# Fitting a two-helix minibinder to a PAS domain

A phenylalanine sits in a loop of the target, a PAS domain-containing protein from Parvibaculaceae, and a 77-residue minibinder lays two helices across it. All structures and outcomes here come from computer prediction, with nothing measured in a lab.

Target sequence: MSVIQETRPDLERPENRELLGHWEKIRGDAPVPLRAQFNPMDVPRHLPNLIVLEPKVPDNASVRIFGTELARRLGFDLTGIDLFSMYDGQRALEVVDMISHVVEQQAIAVAYSEWTTPSGHTFTTENLWMPLASQEGPVNRVLGSVWEVVEARADVDDLGGALALAQLLSRRAYYKF

Starting binder: RESREEIIEEIERLARQLESLKGMLERLEEMLKRLQENGDGKNSPSKIAFAQQQLRMLKRIAKHAAKKMEEALEELE

That phenylalanine is the target's F76. Mutations are always in the binder, and each variant is compared with the template, the best design so far.

## The loop beside helix 1

Binder R13 lies against target T79 and hydrogen-bonds to its backbone. What does R13Y do? It underperforms in silico and is dropped. The tyrosine keeps both interactions and adds a hydrogen bond to target D77, so the contacts do not explain the result.

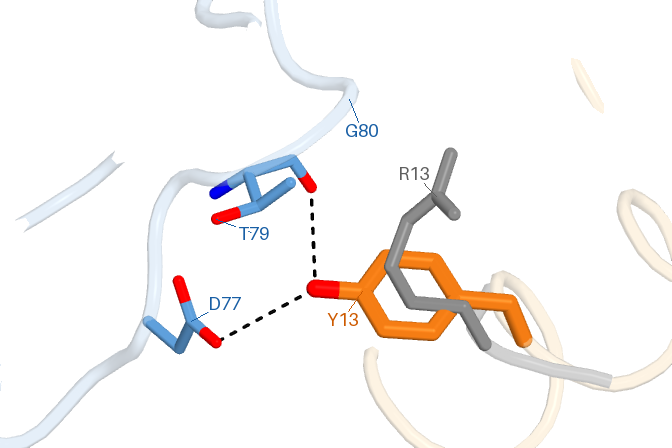
R13Y beside target D77, T79 and G80, with the old side chain gray, the new one orange and target residues blue, as in all close-ups. The close-ups each come from a single predicted structure, whose polar contacts are dashed; the text goes by what most predictions agree on, which may be fewer bonds.

## The middle of the interface

On helix 2, Q54 rests against target L163. What happens when Q54A shortens it? The variant is predicted to improve binding and becomes the template. Alanine touches target L165, and binder L58 reaches target F76. A polar amide may have been a poor match for these leucines.

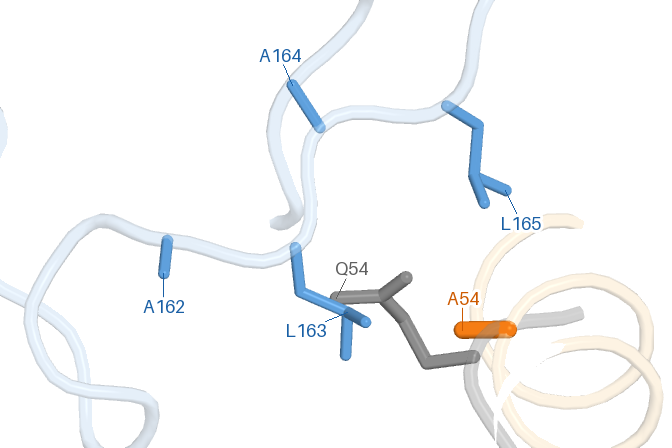
Q54A with target A162, L163, A164 and L165.

A54 now touches target L165, while H64 contacts target I81, D82 and S85 and bonds to the D82 backbone. How does A54Y+H64S fare? It outperforms the template in silico, and both mutations are kept. Y54 packs against target A162 and L165 and hydrogen-bonds to the L74 backbone, whereas S64 only grazes the target. A ring tipped with a hydroxyl plausibly suits this spot, though the pair shares the credit.

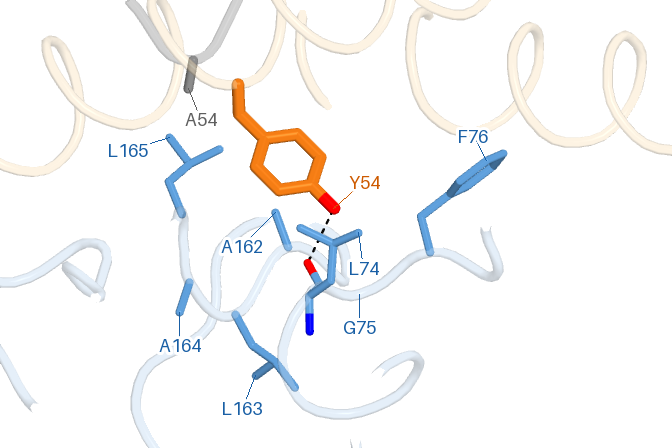
A54Y among target L74, G75, F76 and A162 to L165.

Across on helix 1, L21 leans on target F76. Does L21F change anything? Predicted binding is about the same, so leucine stays. The ring touches target F76 and I81, and binder Y54, M57 and L58 also meet F76, without a clear benefit.

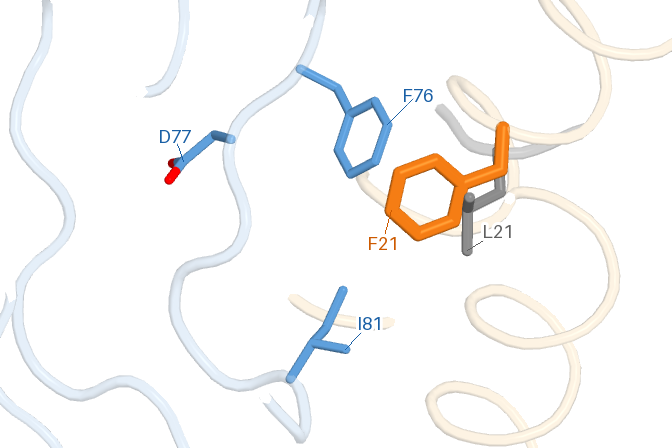
L21F near target F76, D77 and I81.

## The patch around target L159

Binder L28 contacts target L159 and A162, and M31 contacts L159 and G160. What comes of L28T+M31W? The variant ties in silico and is set aside. Tryptophan meets target P118 and L159 and hydrogen-bonds to D158, but threonine scarcely reaches L159. Gains and losses may cancel.

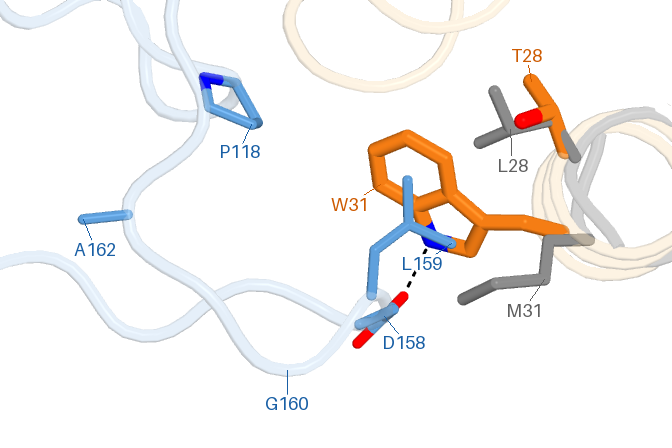
L28T+M31W with target P118, D158, L159, G160 and A162.

And if M31R alone puts a charge against target L159 and G160? Predicted binding holds steady, and methionine remains. Arginine still touches L159, perhaps because its hydrocarbon stem can stand in for methionine.

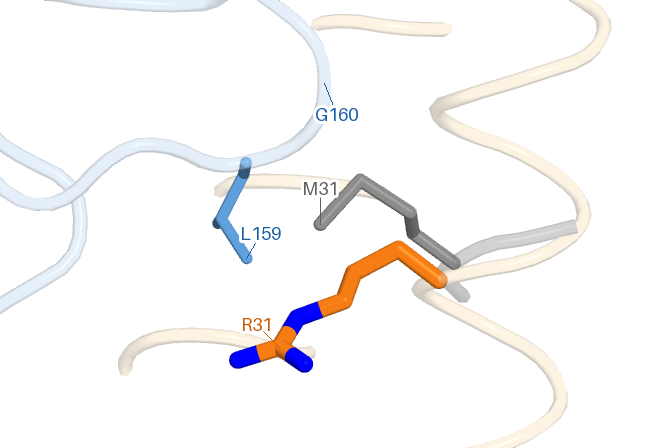
M31R beside target L159 and G160.

## Along the face of helix 2

Binder I61 sits against target I81 and S85. How does I61T compare? It underperforms badly in silico and is discarded. Threonine touches target F76 and I81, which probably strands its hydroxyl among nonpolar groups that offer no hydrogen bond.

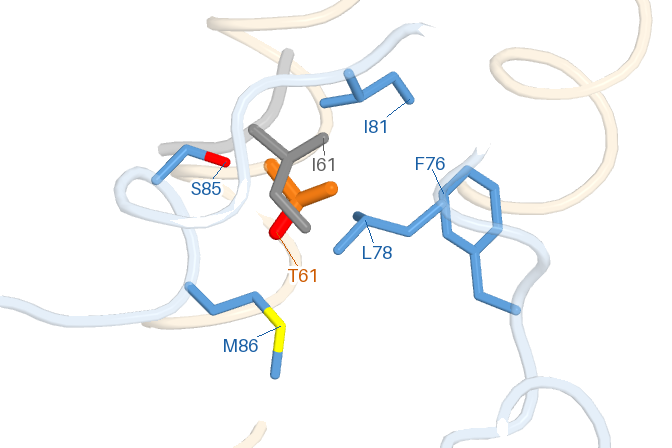
I61T amid target F76, L78, I81, S85 and M86.

What about Y54A+I61A, which trims both the tyrosine contacting target L74, A162 and L165 and the isoleucine contacting I81 and S85? It is predicted to impair binding severely, and the template stands. Both alanines make only glancing contact, and the bond to L74 is gone. Lost packing is the likely cause, though it cannot be apportioned between the sites.

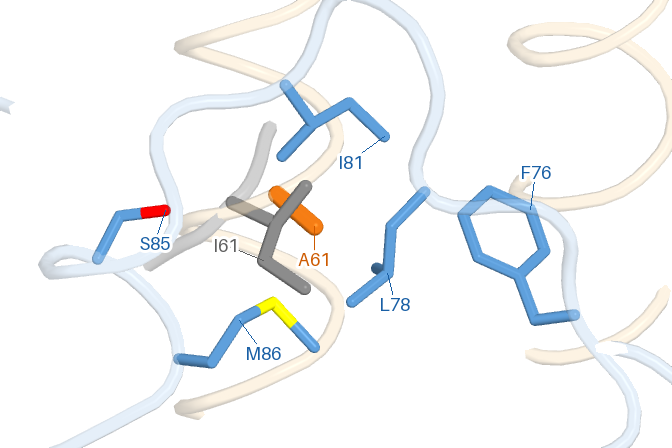
I61A amid target F76, L78, I81, S85 and M86.

One turn beyond I61, binder A65 just brushes their shared neighbor, target I81. What follows from I61Y+A65D? This variant underperforms by a wide margin in silico and is dropped. The prediction cannot place it reliably on the target. Crowding by the ring or a charge beside I81 could be responsible.

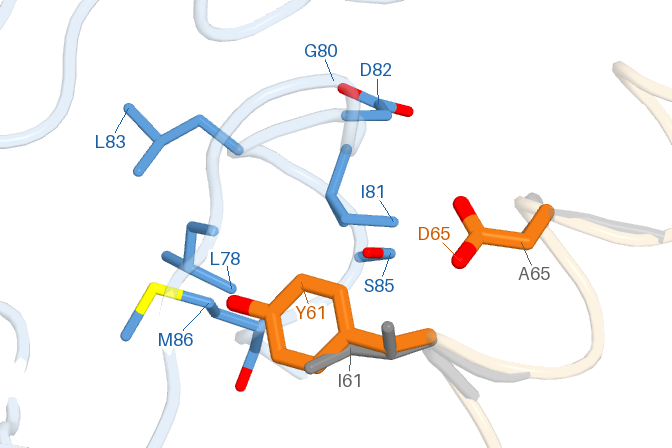
I61Y+A65D laid onto the template's pose, with target L78, G80, I81, D82, L83, S85 and M86.

Near the start of this helix, S46 touches target S119 and hydrogen-bonds to the backbone of P118 and G120. Does S46N matter? Predicted binding is essentially unchanged, and serine is retained. Asparagine bonds to the S119 backbone instead, apparently an even trade.

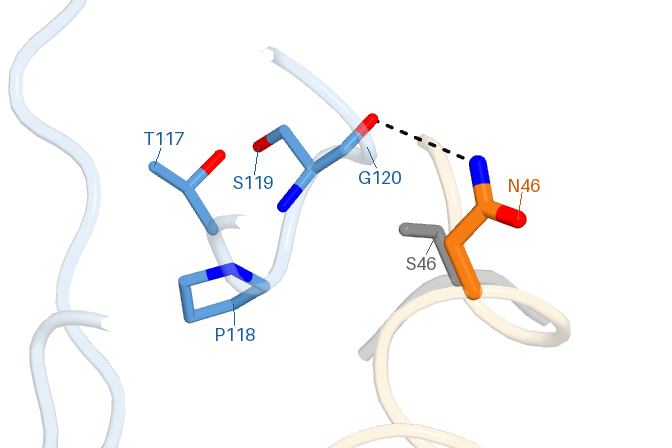
S46N beside target T117, P118, S119 and G120.

## Both helices and the target's loops

L21R+Y54W replaces the leucine on target F76 and the tyrosine that bonds to target L74 and lies against A162 and L165. How does it do? It is predicted to impair binding greatly and is left behind. No dependable arrangement of the complex emerges. Arginine may bury a charge, and tryptophan may be too bulky, but neither is tested alone.

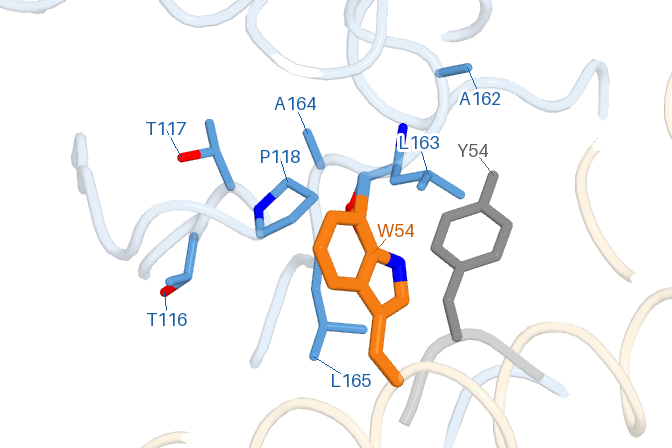
Y54W with target T116, T117, P118 and A162 to L165.

Back at I61, against target I81 and S85, what does removing one carbon with I61V do? The variant outperforms the template in silico and replaces it. Valine contacts target F76, I81, S85 and M86, while binder M24, Y54 and M57 gain contact with F76, suggesting that the helices settle more snugly. Valine and threonine have nearly the same shape, so their opposite outcomes point to polarity as threonine's problem.

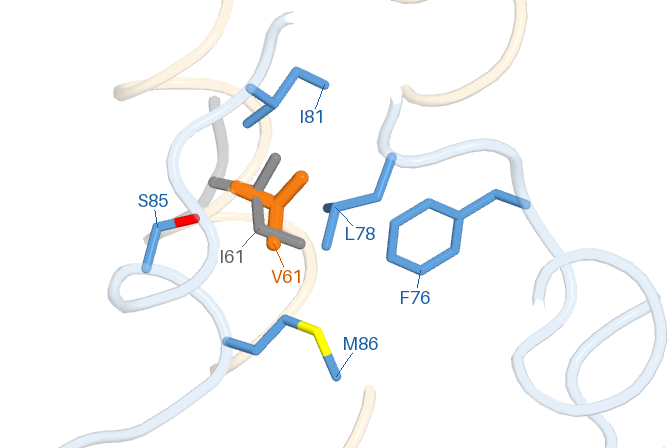
I61V amid target F76, L78, I81, S85 and M86.

Binder S46 still bonds to the backbone of target P118 and G120. What is the effect of S46Q? The two designs are level in silico, so serine stays. Glutamine loses those bonds and only skims the loop, which suggests they contribute little.

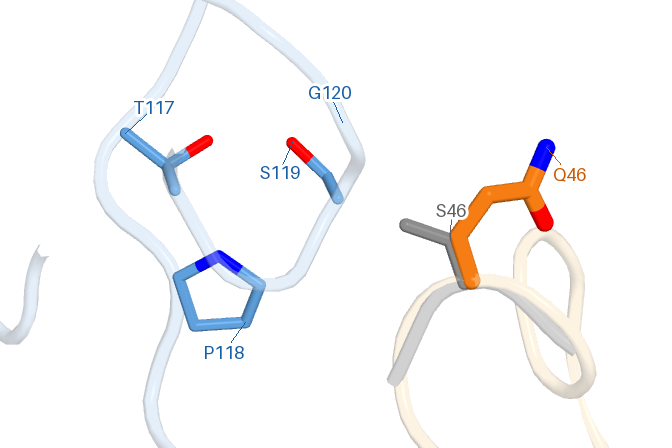
S46Q beside target T117, P118, S119 and G120.

L14 makes faint contact with target G80 and I81, and L21 rests on F76. Where does L14Y+L21F lead? It is predicted to improve binding, and both mutations are carried forward. Y14 lies against target G80 and hydrogen-bonds to its backbone, while F21 spans F76 and I81. The earlier tie for L21F hints that Y14 matters, but the template has since changed, and the two may cooperate.

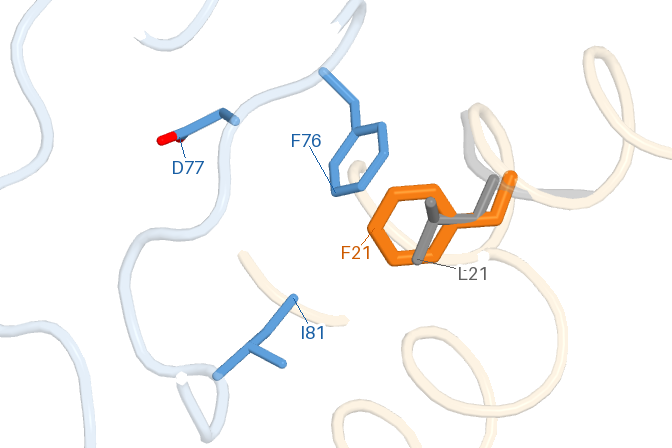
L21F near target F76, D77 and I81.

On this template, M31 still contacts target L159 and G160. What does M31R do here? Predicted binding barely moves, and methionine is kept. Arginine again holds on to L159, consistent with a tolerant position.

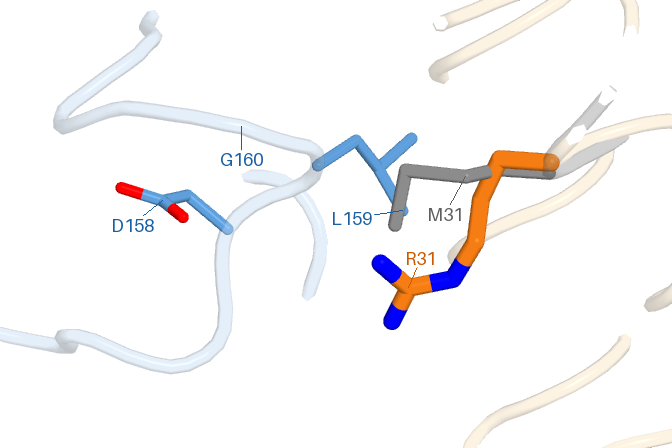
M31R beside target D158, L159 and G160.

## What this target wants

The best design carries L14Y+L21F+Q54Y+I61V+H64S. It far outperforms the starting binder in silico, with a confidently predicted interface.

Final binder: RESREEIIEEIERYARQLESFKGMLERLEEMLKRLQENGDGKNSPSKIAFAQQYLRMLKRVAKSAAKKMEEALEELE

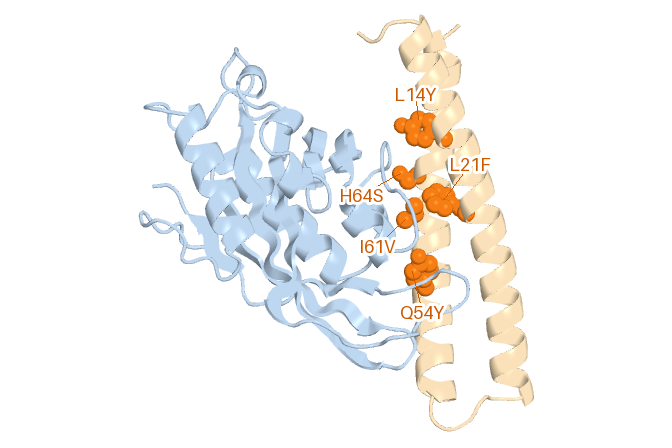
The final complex, with the target pale blue, the binder pale orange and side chains that differ from the start as orange spheres.

The predictions favor a nonpolar core around target F76, built from binder F21, M24, Y54, M57, L58 and V61. Position 61 does best with a compact, branched hydrocarbon. Position 54 suits tyrosine, which can both pack and bond to the target backbone.

Around that core, binder R13, Y14 and Q17 hydrogen-bond to the backbone of the target's F76 loop. Binder F50 covers target P118 and A162 to L165, and R60 forms a salt bridge with target D88, though Q17, F50 and R60 are never varied. Positions 31 and 46 tolerate the replacements tried.

The predictions argue against tyrosine at 13 and, strongly, threonine at 61. They also strongly disfavor stripping 54 and 61 to alanine together, or pairing a larger ring with a new charge in or beside the core.